Design review of a minibinder against LptE

The target was the bacterial LPS-assembly lipoprotein LptE.

Target sequence: MKMNIFKRILIFSCALVMTACGYHLGAGPKAPASFGTVAVPIFVNESSEPNIQALITGALIREFNRAGVMIVNEDRAGKILTGRISGYSNTSVARSAAGTVSEYRLSVDINLVLKDRAGKILYQNPAAQLREEYFASGILEQNEQAEAEALQSGVLDFAEDEVRHMLDAVNTGLGNDRL

Starting binder sequence: SERRHRKGAFRGVMRAFLKILEKNGVDAKTTIKAAAAVKIAFNEFMDNGGDLDSPEEIVDYAQDFYDEFMSQ

A model of the two together, with the target as the first chain:
Amino acid sequence: MKMNIFKRILIFSCALVMTACGYHLGAGPKAPASFGTVAVPIFVNESSEPNIQALITGALIREFNRAGVMIVNEDRAGKILTGRISGYSNTSVARSAAGTVSEYRLSVDINLVLKDRAGKILYQNPAAQLREEYFASGILEQNEQAEAEALQSGVLDFAEDEVRHMLDAVNTGLGNDRL
Amino acid sequence: SERRHRKGAFRGVMRAFLKILEKNGVDAKTTIKAAAAVKIAFNEFMDNGGDLDSPEEIVDYAQDFYDEFMSQ
Repeated sequence: MKMNIFKRILIFSCALVMTACGYHLGAGPKAPASFGTVAVPIFVNESSEPNIQALITGALIREFNRAGVMIVNEDRAGKILTGRISGYSNTSVARSAAGTVSEYRLSVDINLVLKDRAGKILYQNPAAQLREEYFASGILEQNEQAEAEALQSGVLDFAEDEVRHMLDAVNTGLGNDRL
Repeated sequence: SERRHRKGAFRGVMRAFLKILEKNGVDAKTTIKAAAAVKIAFNEFMDNGGDLDSPEEIVDYAQDFYDEFMSQ
């Protein structure tokens, strides 16, 4: 008992003293100037989840901006990113806690294509999937908030990954040309 | 990837914590309160520079939080 109390105090003290906000994820990869401008028209939402297209489109735009890519209207862009959201599911994981807390899996099915103005496909992901697991009780308001937080977090990860993939795909094509 | 690491660690903590509650026969009302509390405590721990890098640390955190929560 006393050993556990001292151990817990020491652990919490160590955690508090370790105030190094030292590791901070820097900005994502930077796009070369030759990448040019991008348009991201609002994604087509064919899923059951209302407003998800605004979340996904907005997150992609913000991530391009983070990478130094200028977002412009479709009629002026050198590259056009289009996408379609075809599925949204929210299913319980088989293991549940005693009584009332369960783990859920959120899945969003997305098809996206990056093209130049000539219609050349620069990058595509026809079966992209956003997946997130979260916990919820039987309390409706808490479940809705947990699902919303999971969706928001998953959208951020999805945008970060897909923009990185697009930058890599275009850069590899340019790098292969130079090699 | 910081966001992913934090999410993975939290899922591990919650899974371990819920198993500890179940093993100890904690009722549904207390389980809901405890699950909400561990979420808040974990986020504060990570916001203050904490980290959990192994399954052992995750289980230890869940057990330590359980001991603290039930000692109240």

All structures and binding outcomes described here were computed predictions, not measurements.

1. With p.Asp67Glu, the binder's engagement with the target was predicted to be roughly preserved. Position 67, on the binder's third helix, made no steady target contact with either acidic side chain, which probably explained the indifference. The starting design remained the incumbent.

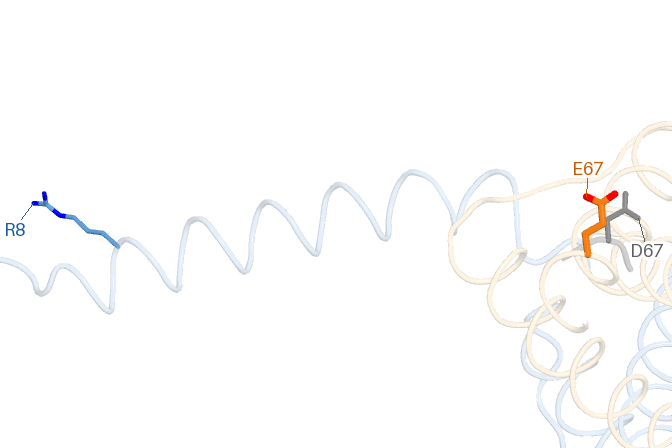
The p.Asp67Glu site with target Arg8, showing the old side chain in gray, the new one in orange and the target in blue. Dashes in these pictures mark polar contacts in a single prediction; only those that persist from model to model count as bonds in the text.

2. With p.Phe10Lys in place, the binder underperformed the incumbent in the predictions. Phe10, on the first helix, had rested against target Phe135, whereas lysine found no lasting partner. The pose shifted, and binder Arg4 stopped packing against target Asp157. Losing the aromatic contact was the likely cost, and Phe10 stayed.

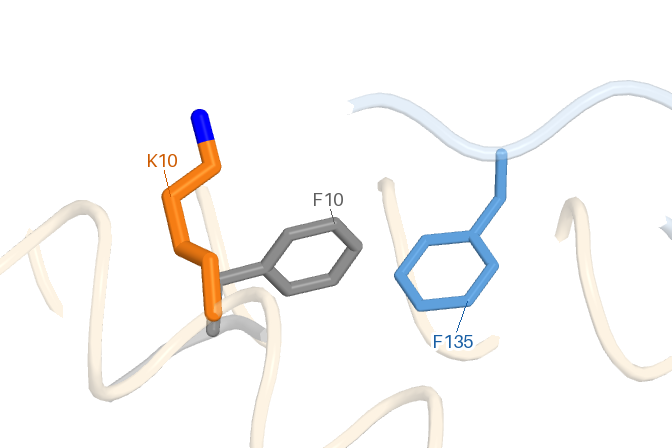
The p.Phe10Lys replacement with target Phe135.

3. The p.Arg11Lys variant was predicted to bind more tightly and became the incumbent. On the first helix, Arg11 had packed against target Glu133 and Phe135 and formed a salt bridge with Glu133. Lysine kept these contacts and also bridged to target Glu132, apparently fitting this acidic strand better. In the shifted pose, binder Arg4 gained a hydrogen bond to the backbone of target Asp157, while binder Arg15 lost its bridge to Glu133.

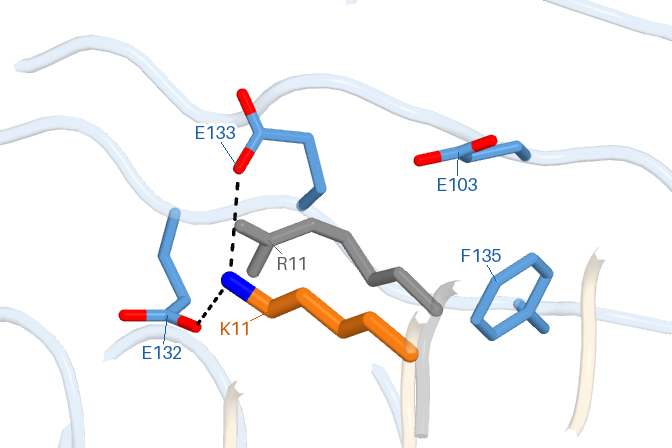
The p.Arg11Lys replacement with target Glu103, Glu132, Glu133 and Phe135.

4. With p.Lys11Arg + p.Ile32Ala, engagement was predicted to be impaired. Arginine gave up the bridge to target Glu132. On the second helix, Ile32 had packed against target loop residues Thr100 and Ser137, which alanine only grazed. Binder Arg4 also lost its hydrogen bond to target Asp157 and its bridges to Asp157 and Glu160. Either replacement could have contributed, and neither was kept.

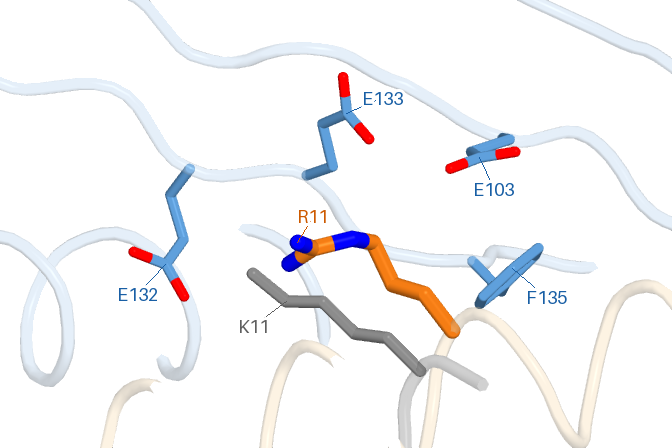
The p.Lys11Arg replacement with target Glu103, Glu132, Glu133 and Phe135.

5. Carrying p.Lys7Tyr + p.Glu22Gln, the binder was predicted to outperform the incumbent, and both first-helix replacements were adopted. Lys7 had bridged to target Glu132 and Asp157 and hydrogen-bonded to Ser153. In a shifted pose, tyrosine lay against target Glu132 and Ser153 and hydrogen-bonded to the Glu133 backbone. Gln22 touched target Ala97 as glutamate had, while removing a negative charge. The gain could not be assigned to either alone.

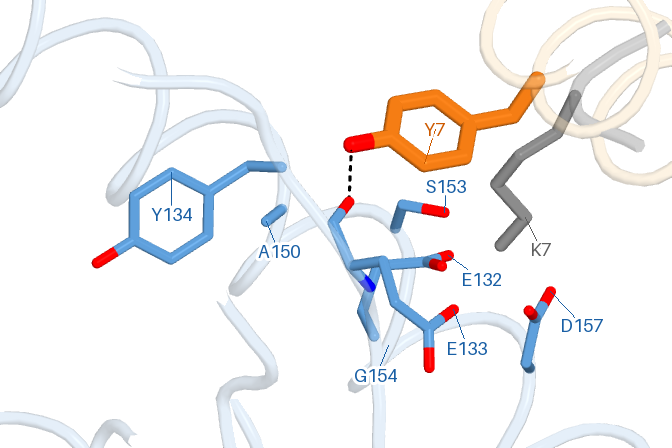
The p.Lys7Tyr replacement with target Glu132, Glu133, Ser153 and Asp157.

6. The p.Lys11Leu variant was predicted to bind more loosely. Leucine still packed against target Glu133 and Phe135 but could not form salt bridges with Glu132 and Glu133. The pose moved and binder Arg15 regained its bridge to Glu133, seemingly too little compensation. Lys11 was retained.

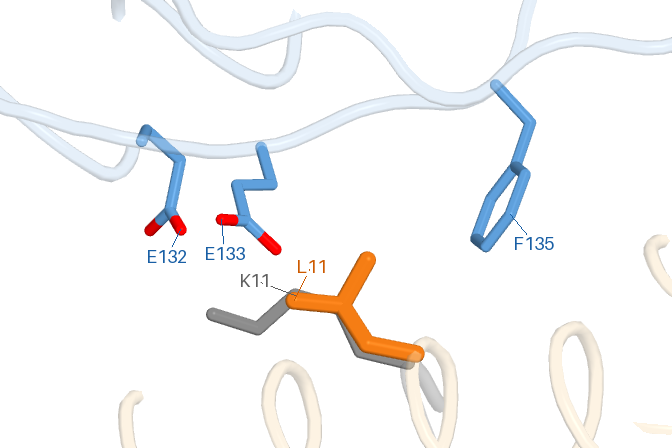
The p.Lys11Leu replacement with target Glu132, Glu133 and Phe135.

7. With p.Leu18Trp, predicted engagement was severely impaired. Leu18, on the first helix, had nestled against target Val101 and Phe135. The variant could not be placed reliably on the target, so its contacts were unknown, but the indole was plausibly too bulky for that space. Leucine stayed.

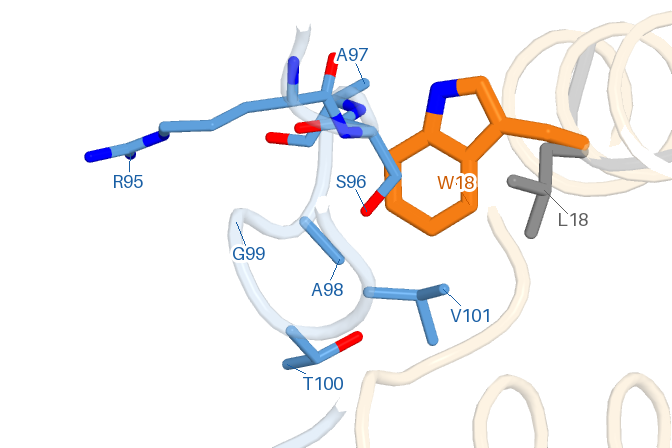
The p.Leu18Trp variant laid onto the earlier pose, with target residues Arg95 through Val101.

8. With p.Met14His in place, the binder fell far below the incumbent in the predictions. Met14 had packed against target Phe135 from the first helix, and no trustworthy binding arrangement emerged with histidine. A rigid, polar ring was probably a poor substitute for a flexible, hydrophobic chain, and the variant was dropped.

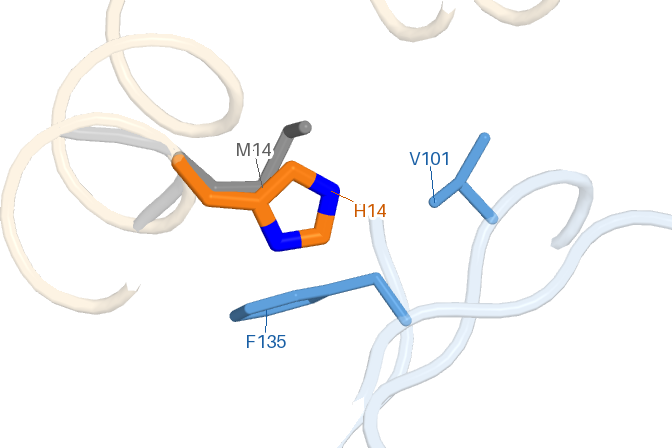
The p.Met14His variant laid onto the earlier pose, with target Val101 and Phe135.

9. The p.Lys11Glu variant was predicted to bind far more loosely and was set aside. Its position on the target was uncertain. Glutamate put a negative charge where lysine had paired with target Glu132 and Glu133, making repulsion the likely explanation.

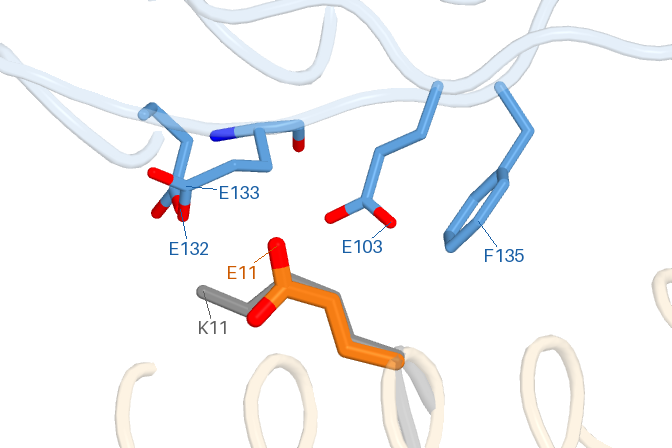
The p.Lys11Glu variant laid onto the earlier pose, with target Glu103, Glu132, Glu133 and Phe135.

10. With p.Arg4Lys + p.Tyr7Arg, engagement was expected to be greatly impaired. Arg4, early in the first helix, had bridged to Asp157, Glu160 and Asp161 on a target helix and hydrogen-bonded to the Asp157 backbone. Lysine kept only the Asp161 bridge and packing against Asp157. In the shifted pose, binder Arg7 preserved tyrosine's contacts and added a bridge to target Glu132. The lost contacts pointed to position 4 without isolating it, and neither replacement was kept.

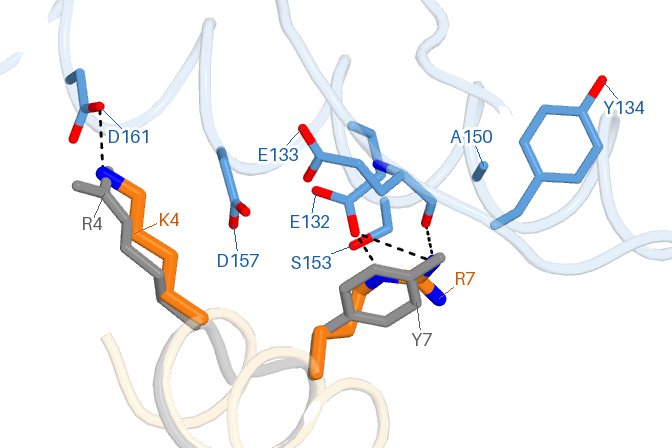
The p.Arg4Lys + p.Tyr7Arg sites with target Glu132, Glu133, Ser153, Asp157 and Asp161, the old binder laid onto the new pose.

11. Carrying p.Tyr7Ala, the binder was predicted to underperform the incumbent by a wide margin. Alanine only brushed target Glu132, losing the contact with Ser153 and the hydrogen bond to the Glu133 backbone. The pose changed, and binder Arg4 lost its bridge to target Glu160. A methyl group seemed too short to serve here, and Tyr7 stayed.

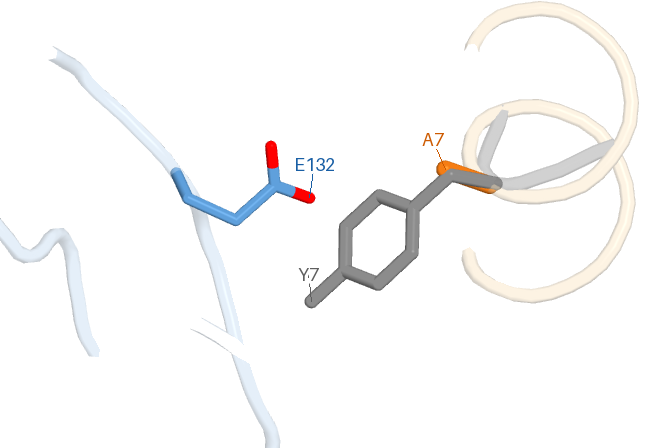
The p.Tyr7Ala site with target Glu132, the old binder laid onto the new pose.

12. The p.Tyr7Phe variant was predicted to bind much more loosely and was discarded. The ring still lay against target Glu132, but the Glu133 backbone bond and Ser153 contact disappeared. As the pose shifted, binder Arg4 lost its hydrogen bond to target Asp157. Since only a hydroxyl had been removed, tyrosine's polar tip appeared to supply something that ring packing could not.

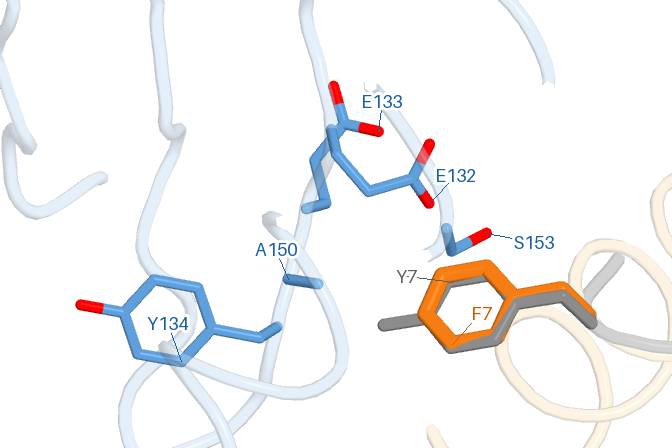
The p.Tyr7Phe replacement with target Glu132, Glu133, Tyr134 and Ser153.

13. With p.Ala35Trp, modelled engagement was impaired. Ala35, on the second helix, had scarcely reached target Val101, while tryptophan packed against Val101 and Phe135. However, the binder moved, its Ala28 losing contact with target Thr100 and its Ile32 with target Ser137. The added bulk seemed to disturb more useful packing than it supplied, so Ala35 was retained.

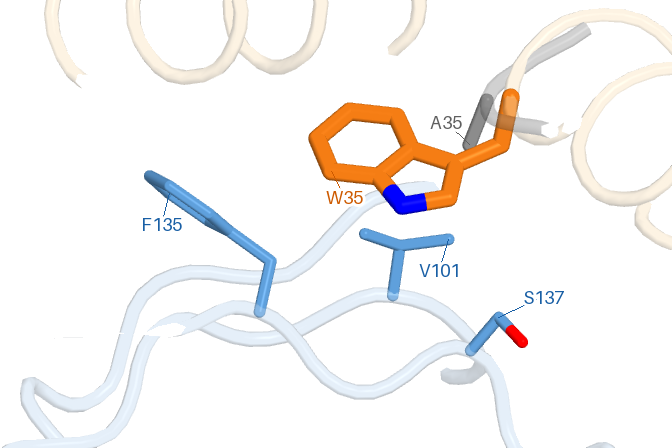
The p.Ala35Trp site with target Val101, Phe135 and Ser137, the old binder laid onto the new pose.

14. With p.Tyr7Arg alone, the binder roughly matched the incumbent in the predictions, and tyrosine stayed. Arginine kept the packing against target Glu132 and added a salt bridge to it, perhaps offsetting the lost Ser153 contact and Glu133 backbone bond. The altered pose also brought binder Arg4 near the like charge of target Arg164. This tolerance implicated p.Arg4Lys in the large loss of variant 10, at least alongside Arg7.

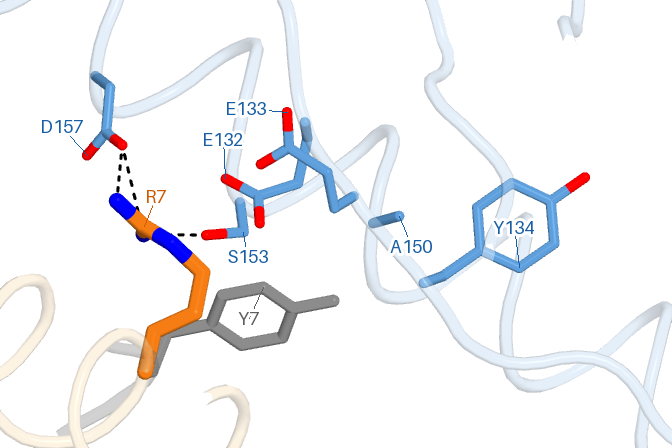
The p.Tyr7Arg replacement with target Glu132, Glu133, Ser153 and Asp157.

15. The p.Lys11Arg variant was predicted to bind far more loosely, so Lys11 remained. Arginine held on to target Glu133 and Phe135 but lost the Glu132 bridge. Binder Arg4 lost its bond to the target Asp157 backbone and its bridge to Glu160. As in variant 3, side-chain shape appeared to matter beyond positive charge.

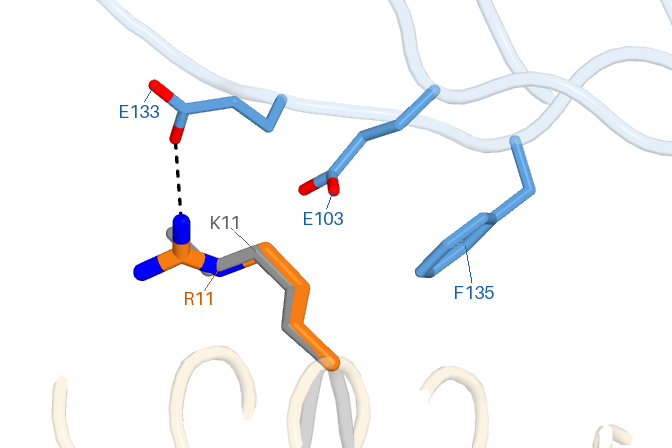
The p.Lys11Arg site with target Glu103, Glu133 and Phe135, the old binder laid onto the new pose.

16. With p.Gln22Ser + p.Lys39Tyr, engagement was predicted to be sharply impaired. The shorter serine hardly reached target Ala97, against which glutamine had packed. On the second helix, tyrosine exchanged Lys39's salt bridge with target Glu149 for a glancing contact. Either loss could have been responsible, and both replacements were dropped.

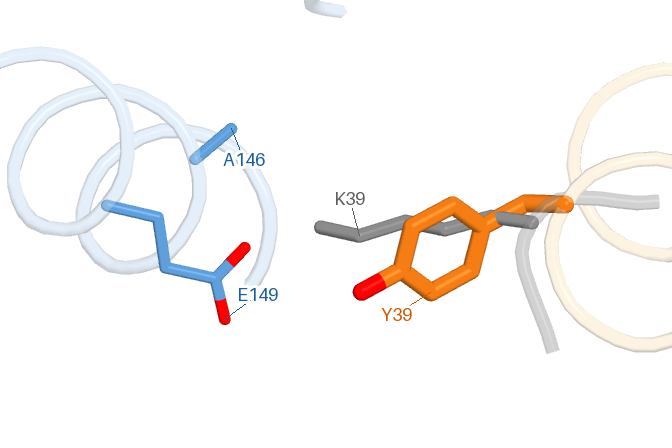
The p.Lys39Tyr replacement with target Ala146 and Glu149.

17. Carrying p.Phe10Glu, the binder was predicted to trail the incumbent badly and was not pursued. No dependable pose was obtained. Phe10 had only skimmed target Phe135 in the incumbent, so that contact hardly explained the size of the loss. Together with variant 2, the result suggested that this position disfavored charge of either sign.

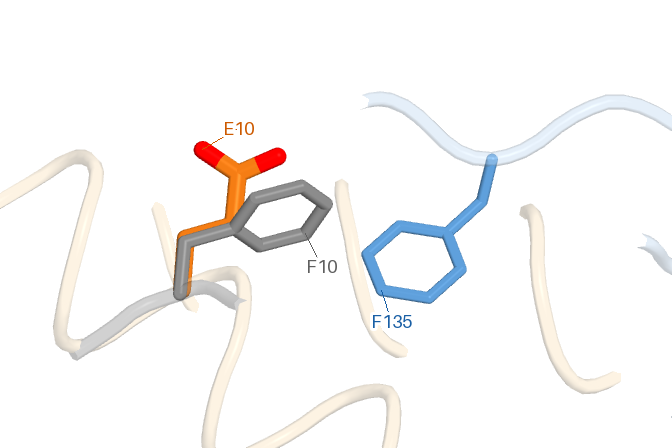
The p.Phe10Glu variant laid onto the earlier pose, with target Phe135.

18. The p.Ala28Gly variant was predicted to bind more tightly and became the incumbent. Ala28, on the second helix, had packed against target Thr100, whereas glycine hydrogen-bonded to that residue through its own backbone. The pose shifted, and binder Thr31 gained packing against target Val101. Removing the methyl group probably let the helix settle closer to this loop.

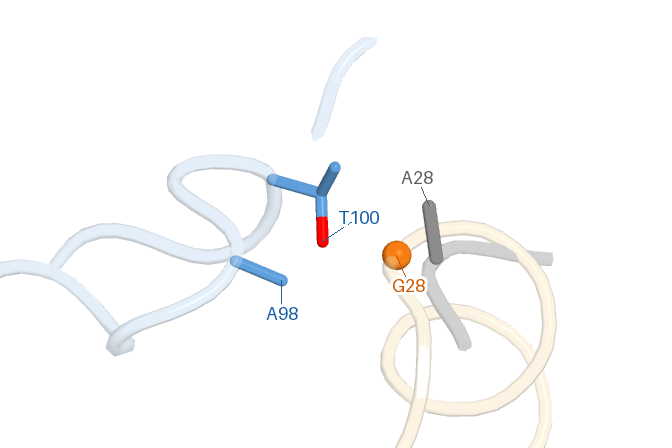
The p.Ala28Gly replacement with target Ala98 and Thr100.

The best design overall carried p.Lys7Tyr + p.Arg11Lys + p.Glu22Gln + p.Ala28Gly. It was predicted to far outperform the starting binder, and its interface was modelled with confidence.

Final binder sequence: SERRHRYGAFKGVMRAFLKILQKNGVDGKTTIKAAAAVKIAFNEFMDNGGDLDSPEEIVDYAQDFYDEFMSQ

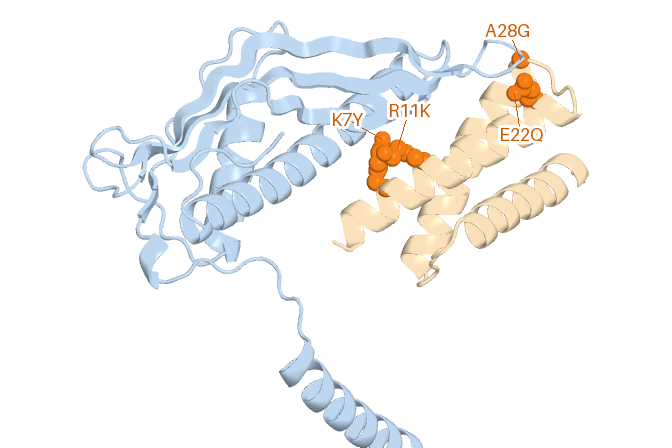
The whole final complex, with the target in pale blue, the binder in pale orange and side chains that differ from the start as orange spheres.

The predictions favored a first helix that met the target's acidic residues with particular side chains. These were arginine at binder position 4 for target Asp157, Glu160 and Asp161, and lysine at 11 for target Glu132 and Glu133. Position 7 appeared to need a long side chain with a polar tip, with tyrosine and arginine serving about equally. Binder Arg3, Arg15 and Lys39 supplied further salt bridges, although none was tested alone.

Around target Phe135 and Val101, the predictions favored hydrophobic binder residues, namely Phe10, Met14 and Leu18. Beside target Thr100 they favored glycine at 28, with binder Gln22, Thr31 and Ile32 also resting on the target's loops. They disfavored charge at 10, histidine at 14, tryptophan at 18 or 35, alanine or phenylalanine at 7, and arginine, leucine or glutamate at 11.